The target was the ribonuclease VapC from Bacteroidota.

Target sequence: MAAEKIICDTDVIIDYFDTRKSRHEETRIILEQKIGFQHILISSITKMELISGANNKADLHKISKDINRFGVLLINPEINLRAIDLVQSYRLSHGLAIADAMIAATAIQTELKLFTYNIKDFKFISKLSLYKPE

Starting antibody Fv, with each chain numbered sequentially: VH: QVQLVQSGAEVKKPGASVKVSCKASGYFFTLFAINWMRQAPGQGLEWMGWIDYFAKETKYADKFQGRVTFTLDTSISTAYMELSRLRSDDTAVYYCARESQIQLAILYWGQGTLVTVSS VL: DVVMTQSPLSLPVTLGQPASISCRSSQSLVKSNGINLLHWYLQKPGQSPQLLIYKASNRESGVPDRFSGSGSGTDFTLKISRVEAEDVGVYYCMQTLQDPYTFGQGTKLEIK

This is the structural model for those sequences.
């Protein structure tokens, strides 16, 4: 059985680390037991979104330490061109946000599935594969 | 376009070692396990194992444990399979292949490398 | 190890007629999410194997629609609705549910 590598969206990572979130326990089981930490990736967009949520330097240090365990997929020219194409295709019809286009483009170009709780924000993108835990 | 291009055919004597290369292109090399299979002349396919750079894991089929080594050179996107203490029944075509996370199957295959072991 | 058993091992077929190949596994190939990790490959003469059907029933891109896969659990079938000359080769089923990955013995399809 090949290890499945999964790109986790920002909302998933937040729900994993914030014990007050209603999906915290479910997310913990999925990330720890079903996927496994060594198989989790985040886009550079997700990393920036998580970092930008810090309220002070102590918070920033904690966030940075917590997310350092995940692999990070950086933007390259092919990802960037894909994201531009996605915005052209879906901005008017579905309100596709630029950040979501970059996240989706990362998943498409790396041939990996995206795990997100915001299914409605991504499901219309035909080339994107979404991870569906059981 | 994903491509896996293997090194050329080799002729070896019993007891020697062989190292087959597999140069990958058209995808993020470190994200997907490379599998190795072989096929003896006129026979079926046999899985030898896989190597996964990202997960830092290597798996060898029990039959080959102790004789086969998989390595990677990520700077040139190349996988290697080395088989030692060769026997005549190691004569086969050896394939490298990449897994797909979406199909959950082996999807892209190299062209194969014939290794002939004869005295 | 999961043993994969194909039937028949030799399949002479008249051009334009249907063909059917069976694959049976020694244990269930159903993943916990209901997906069957059983795949079909064709190895044409002198070529590498190529994926035809993945996850029991999904046709890979570029594969003609005369190919179809069915089955679940331990029993799987590959069907060709009308055999063409280009379909000659050896067909393998393969499981990727657990290590070691294992193949069926192969079914050699020939035109009569």
């Amino acid at each position: 059985m090949a290890a499945e590598k999964i790109i986790c969206d920002t909302d998933v990572i937040i729900d994993y680390f914030d014990t007050r979130k209603s999906r915290h326990e479910e997310t913990r089981i999925i990330l720890e037991q079903k996927i496994g930490f060594q198989h989790i990736l985040i886009s550079s967009i997700t990393k920036m979104e998580l970092i930008s949520g810090a309220n002070n330097k102590a918070d920033l240090h904690k966030i940075s330490k917590d997310i350092n365990r995940f692999g990070v997929l950086l933007i390259n020219p092919e990802i960037n061109l894909r994201a531009i194409d996605l915005v052209q295709s879906y901005r008017l019809s579905h309100g596709l946000a630029i950040a979501d286009a970059m996240i989706a483009a990362t998943a498409i170009q790396t041939e990996l599935k995206l795990f997100t709780y915001n299914i409605k924000d991504f499901k219309f993108i035909s080339k994107l594969s979404l991870y569906k835990p059981e | 376009q994903v491509q896996l291009v293997q090194s050329g055919a080799e002729v070896k004597k019993p007891g020697a070692s062989v190292k087959v290369s597999c140069k990958a292109s058209g995808y993020f090399f470190t994200l997907f396990a490379i599998n190795w299979m072989r096929q003896a002349p006129g026979q079926g396919l046999e899985w030898m194992g896989w190597i996964d750079y990202f997960a830092k894991e290597t798996k060898y089929a029990d039959k080959f444990q102790g004789r086969v080594t998989f390595t990677l050179d990520t700077s040139i996107s190349t996988a290697y399979m080395e088989l030692s203490r060769l026997r005549s029944d190691d004569t086969a075509v050896y394939y490298c292949a990449r897994e797909s996370q979406i199909q959950l199957a082996i999807l892209y295959w190299g062209q194969g490398t014939l290794v002939t072991v004869s005295s | 190890d999961v043993v994969m058993t194909q039937s028949p091992l030799s399949l002479p077929v008249t051009l334009g007629q249907p063909a059917s190949i069976s694959c049976r596994s020694s244990q269930s190939l159903v993943k916990s999410n209901g997906i069957n990790l059983l795949h079909w490959y064709l190895q044409k003469p002198g070529q590498s194997p190529q994926l035809l059907i993945y996850k029991a029933s999904n046709r890979e891109s570029g594969v003609p629609d005369r190919f179809s896969g069915s089955g679940s659990g331990t029993d799987f079938t590959l069907k060709i609705s009308r055999v063409e000359a280009e379909d000659v080769g050896v067909y393998y089923c393969m499981q990727t549910l657990q290590d070691p990955y294992t193949f069926g013995q192969g079914t050699k399809l020939e035109i009569k």

All structures and changes in binding were computational predictions, and none was checked by experiment.

The first mutant carried light-chain K31Y, at a CDR-L1 lysine that only grazed target E4. Relative to the starting design, which served as the reference, the mutation was predicted to be neutral. The tyrosine found no stable partner, suggesting that neither side chain contributed much, and the lysine was kept.

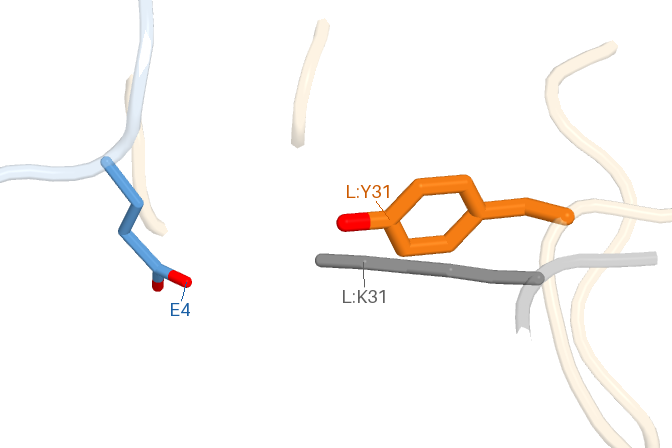
Light-chain K31Y near target E4, with the old side chain in gray, the new one in orange and the target in blue. Here and below, any dashes link polar atoms that lie close in one sampled model; the discussion ignores those that don't recur across predictions.

Heavy-chain F32Y and R98K were tested together. In CDR-H1, F32 had rested against target E111 and L112, while R98 in CDR-H3 had formed a salt bridge with the same glutamate. The pair was predicted to be strongly deleterious and was discarded. No reliable complex could be modelled. The added hydroxyl may have crowded the site, or the shorter lysine may have paired poorly with the glutamate, but these possibilities could not be separated.

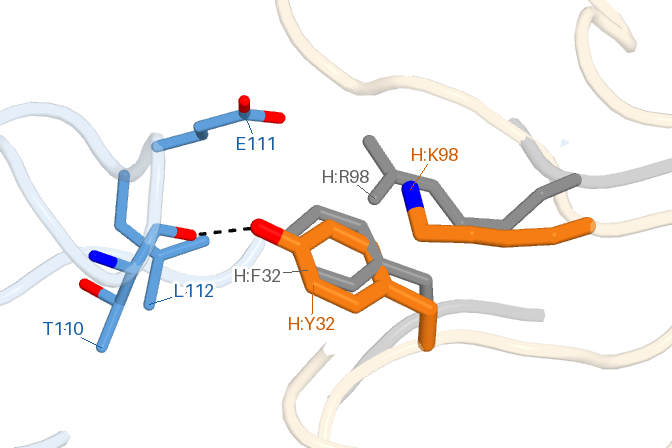
Heavy-chain F32Y and R98K with target T110, E111 and L112.

The next mutant combined heavy-chain Q101G with light-chain L97V. The CDR-H3 glutamine had contacted target E4 and L112 and hydrogen-bonded to the backbone of target K5, whereas the CDR-L3 leucine had no persistent contact. The mutations were predicted to be harmless but were not adopted. Glycine only brushed target E4, E111 and K113, and valine stayed unengaged, so the glutamine side chain appeared dispensable in this background.

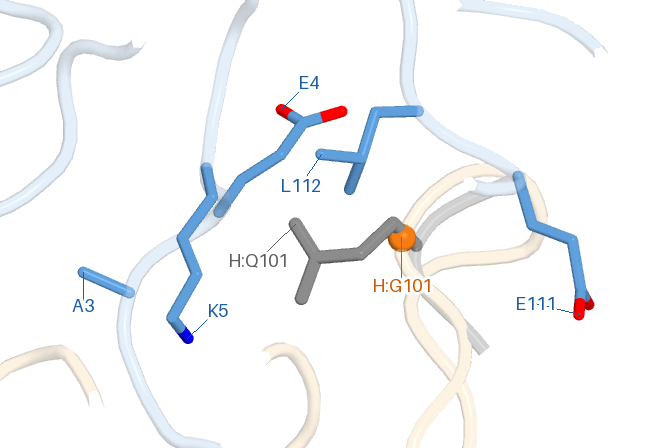
Heavy-chain Q101G with target E4, K5, E111 and L112.

Light-chain S32K replaced a CDR-L1 serine that hydrogen-bonded to target E134. The predicted effect was neutral, and the reference stood. Despite its complementary charge, the lysine made no lasting contact, which suggested that the original bond was worth little.

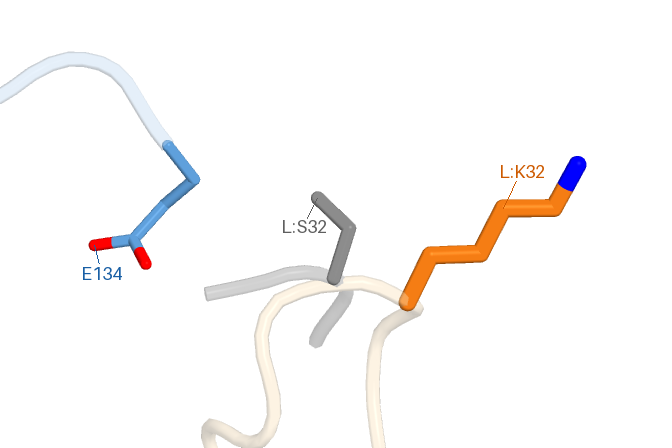
Light-chain S32K with target E134.

In CDR-L3, light-chain T96N altered a threonine in marginal contact with target M1. The modelled interface improved, and this mutant became the reference. The asparagine lay against that methionine and shared a backbone-to-backbone hydrogen bond with it, while heavy-chain L104 also gained contact with it. A better-seated target N-terminus was the likely explanation.

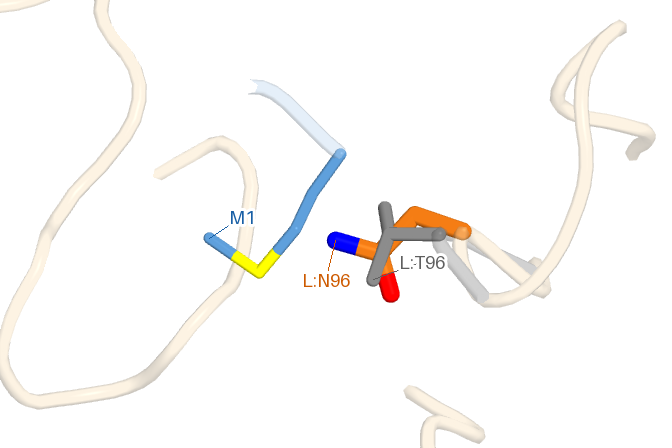
Light-chain T96N with target M1.

Heavy-chain E99D shortened a CDR-H3 glutamate that hydrogen-bonded to the backbone of target A2. It was predicted to be beneficial and was carried forward. The aspartate scarcely reached that alanine, and light-chain N96 and Y101 lost their hydrogen bonds to the backbone of target M1. The contacts therefore did not explain the gain.

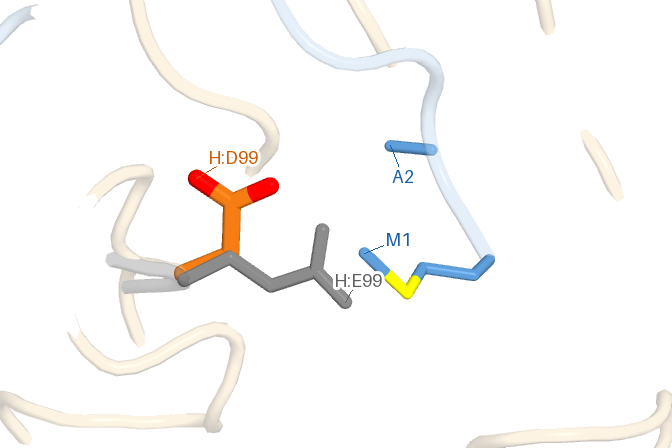
Heavy-chain E99D with target M1 and A2.

Heavy-chain F32H and A55L were then combined. The phenylalanine had leaned on target E111, and the alanine, in CDR-H2, had only skimmed target H39. This pair was predicted to be helpful, and both mutations entered the reference. The histidine kept the glutamate contact and added a hydrogen bond to the backbone of target T110, while the leucine settled against target K5 and H39. Heavy-chain F28, L31 and I102 gained contacts with target Q109, K5 and L112, respectively, although heavy-chain F54 lost target H39. Either a ring able to hydrogen-bond or the larger aliphatic side chain could have accounted for the result.

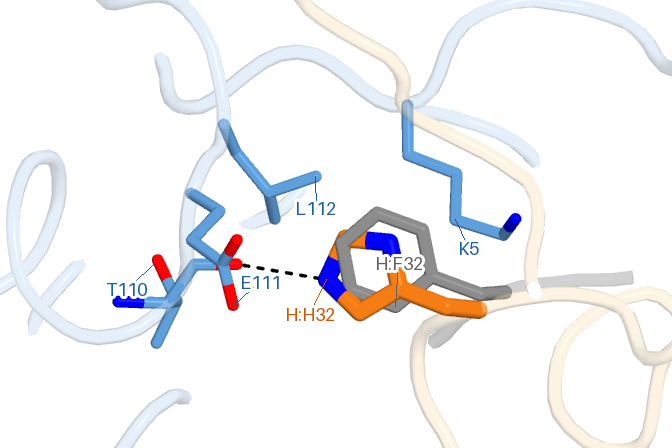
Heavy-chain F32H with target K5, T110, E111 and L112.

Two CDR-H1 mutations followed, heavy-chain Y27N and L31Q. The tyrosine had lightly touched target E111, and the leucine had contacted target L73 and T110 while bonding through its backbone to target K5. The modelled interface deteriorated sharply, and neither mutation was kept. The glutamine preserved the backbone bond and the contact with target L73 but lost T110. The asparagine reached target N76, heavy-chain F28 gained target N76 and I79, and heavy-chain L55 lost target H39. A polar amide may have suited the leucine's largely nonpolar site poorly, although removing the tyrosine could also have disturbed the loop.

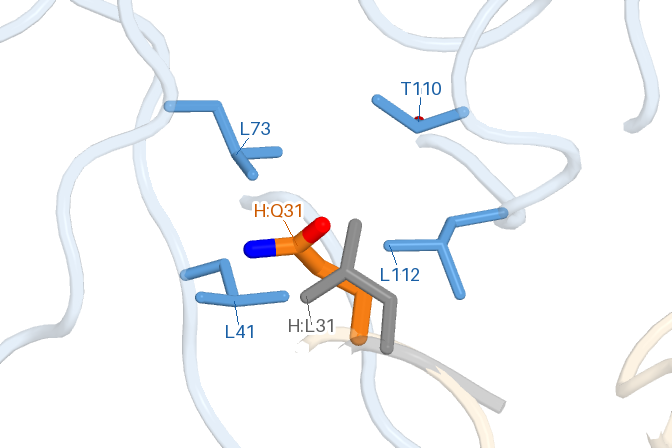
Heavy-chain L31Q with target L41, L73, T110 and L112.

Light-chain D99E lengthened a CDR-L3 aspartate at the edge of contact with target M1. It was predicted to be neutral and was not retained. The glutamate remained equally peripheral, consistent with a conservative exchange at a lightly used position.

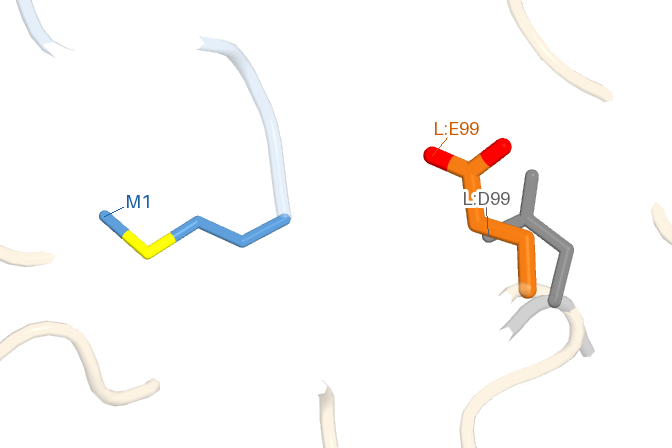
Light-chain D99E with target M1.

Heavy-chain L55A restored alanine where leucine had rested on target K5 and H39. The reversion was predicted to be harmless, and the reference kept its leucine. Alanine made only slight contact with target H39. The backbone bond from heavy-chain L31 to target K5 disappeared, while light-chain D99 gained a bond to the backbone of target M1. Because the leucine seemed dispensable, the earlier paired gain probably came mainly from heavy-chain F32H.

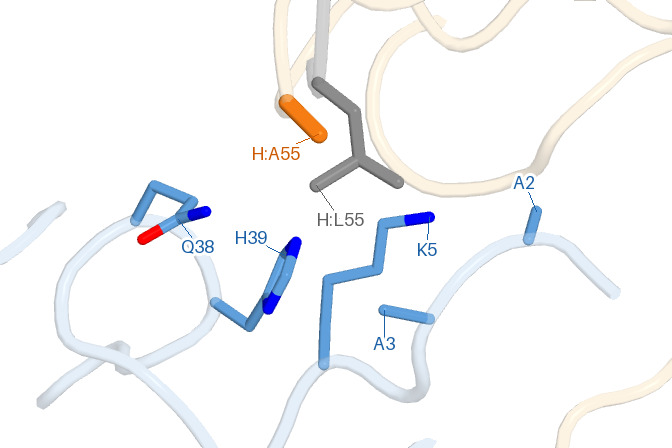
Heavy-chain L55A with target K5, Q38 and H39.

Another mutant paired heavy-chain F28N with Q101D. The CDR-H1 phenylalanine had covered target Q109 and T110, and the glutamine had contacted target L112 and bonded to the backbone of target K5. The combination was predicted to be very harmful and was set aside. The antibody shifted its pose, leaving the asparagine without a stable partner and placing the aspartate against target K62, in a salt bridge with target K65. Contacts with target M1 and A2 were lost. Removal of the ring, or a new negative charge near target E4 and E111, may have disfavored the original pose.

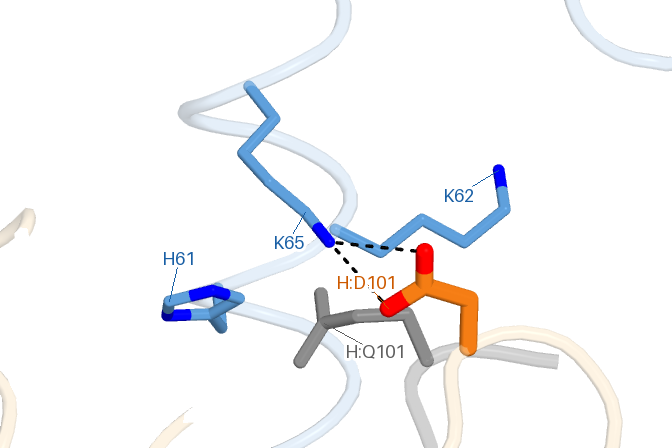
Heavy-chain Q101D with target H61, K62 and K65, with the old binder superimposed on the new pose.

Heavy-chain Y108H was examined with light-chain Y101F. The former tyrosine, in CDR-H3, had grazed target E111, and the latter, in CDR-L3, had lain against target M1 and bonded to its backbone. The modelled interface neither improved nor deteriorated appreciably, so both tyrosines stayed. The histidine remained marginal, and the phenylalanine held the methionine contact without the hydrogen bond. The hydroxyl thus seemed unnecessary, although added contact between light-chain N96 and target M1 may have compensated.

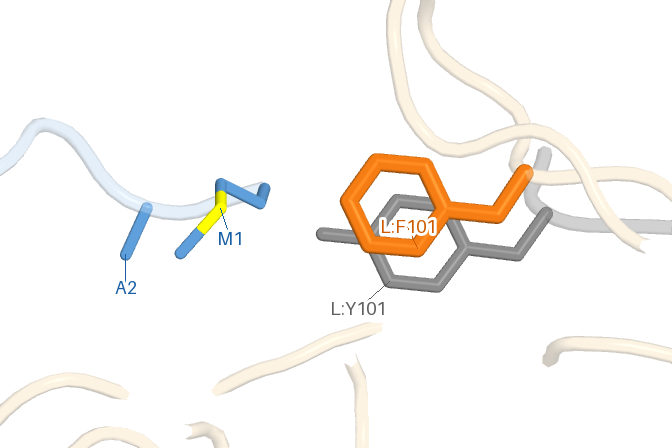
Light-chain Y101F with target M1 and A2.

Heavy-chain F28Q and Q101I again replaced the ring over target Q109 and T110 and the glutamine beside target K5 and L112. They were predicted to be highly deleterious, leaving the reference unchanged. The new glutamine only brushed target N76, I79, Q109 and T110. The isoleucine contacted target E4 and L112 but could not form the hydrogen bond, and heavy-chain I102 lost target L112. Since glycine had been tolerated at heavy-chain position 101, loss of the ring was a plausible cause, though a poor fit of the branched isoleucine was not excluded.

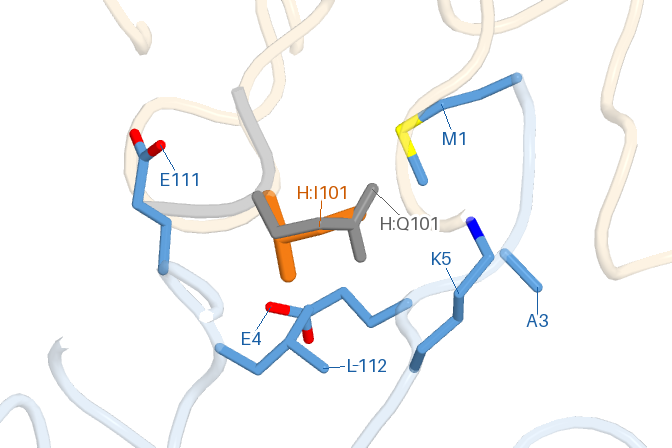
Heavy-chain Q101I with target E4, K5, E111 and L112.

Heavy-chain F28Y added a hydroxyl to the ring lying on target Q109 and T110. This mutation was predicted to be neutral and was not taken up. The tyrosine kept both contacts and hydrogen-bonded to target N76. The ring probably supplied the useful interaction, with the new bond doing little more than replace one to water.

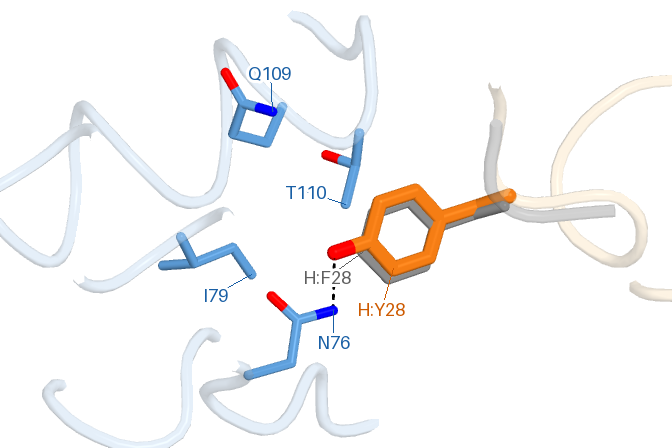
Heavy-chain F28Y with target N76, I79, Q109 and T110.

The best design overall carried light-chain T96N and heavy-chain F32H, A55L and E99D. Its interface was modelled with confidence and was predicted to be far better than that of the starting design.

Final sequence: VH: QVQLVQSGAEVKKPGASVKVSCKASGYFFTLHAINWMRQAPGQGLEWMGWIDYFLKETKYADKFQGRVTFTLDTSISTAYMELSRLRSDDTAVYYCARDSQIQLAILYWGQGTLVTVSS VL: DVVMTQSPLSLPVTLGQPASISCRSSQSLVKSNGINLLHWYLQKPGQSPQLLIYKASNRESGVPDRFSGSGSGTDFTLKISRVEAEDVGVYYCMQNLQDPYTFGQGTKLEIK

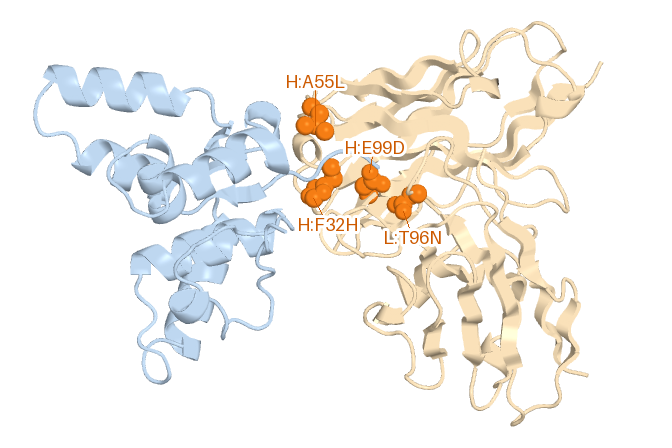
The final complex, with the target in pale blue, the binder in pale orange and side chains that differ from the start as orange spheres.

Taken together, the predictions favored a binder that engaged target Q109 to L112 through CDR-H1 and CDR-H3. The preferred heavy-chain residues were an aromatic at position 28, leucine at 31, a hydrogen-bonding histidine at 32 and arginine at 98 opposite target E111, although the evidence came largely from paired mutations. Heavy-chain D52 formed a salt bridge with target K5, and heavy-chain W50, F54, I102 and L104 supplied nonpolar contacts, but none of these was varied. At the target N-terminus, the models favored light-chain N96, accepted tyrosine or phenylalanine at light-chain position 101, and preferred aspartate to glutamate at heavy-chain position 99. Mutations in CDR-L1 and at other peripheral sites made little predicted difference. The changes to avoid were the heavy-chain pairs that put polar amides in place of F28 or L31, and heavy-chain F32Y combined with R98K.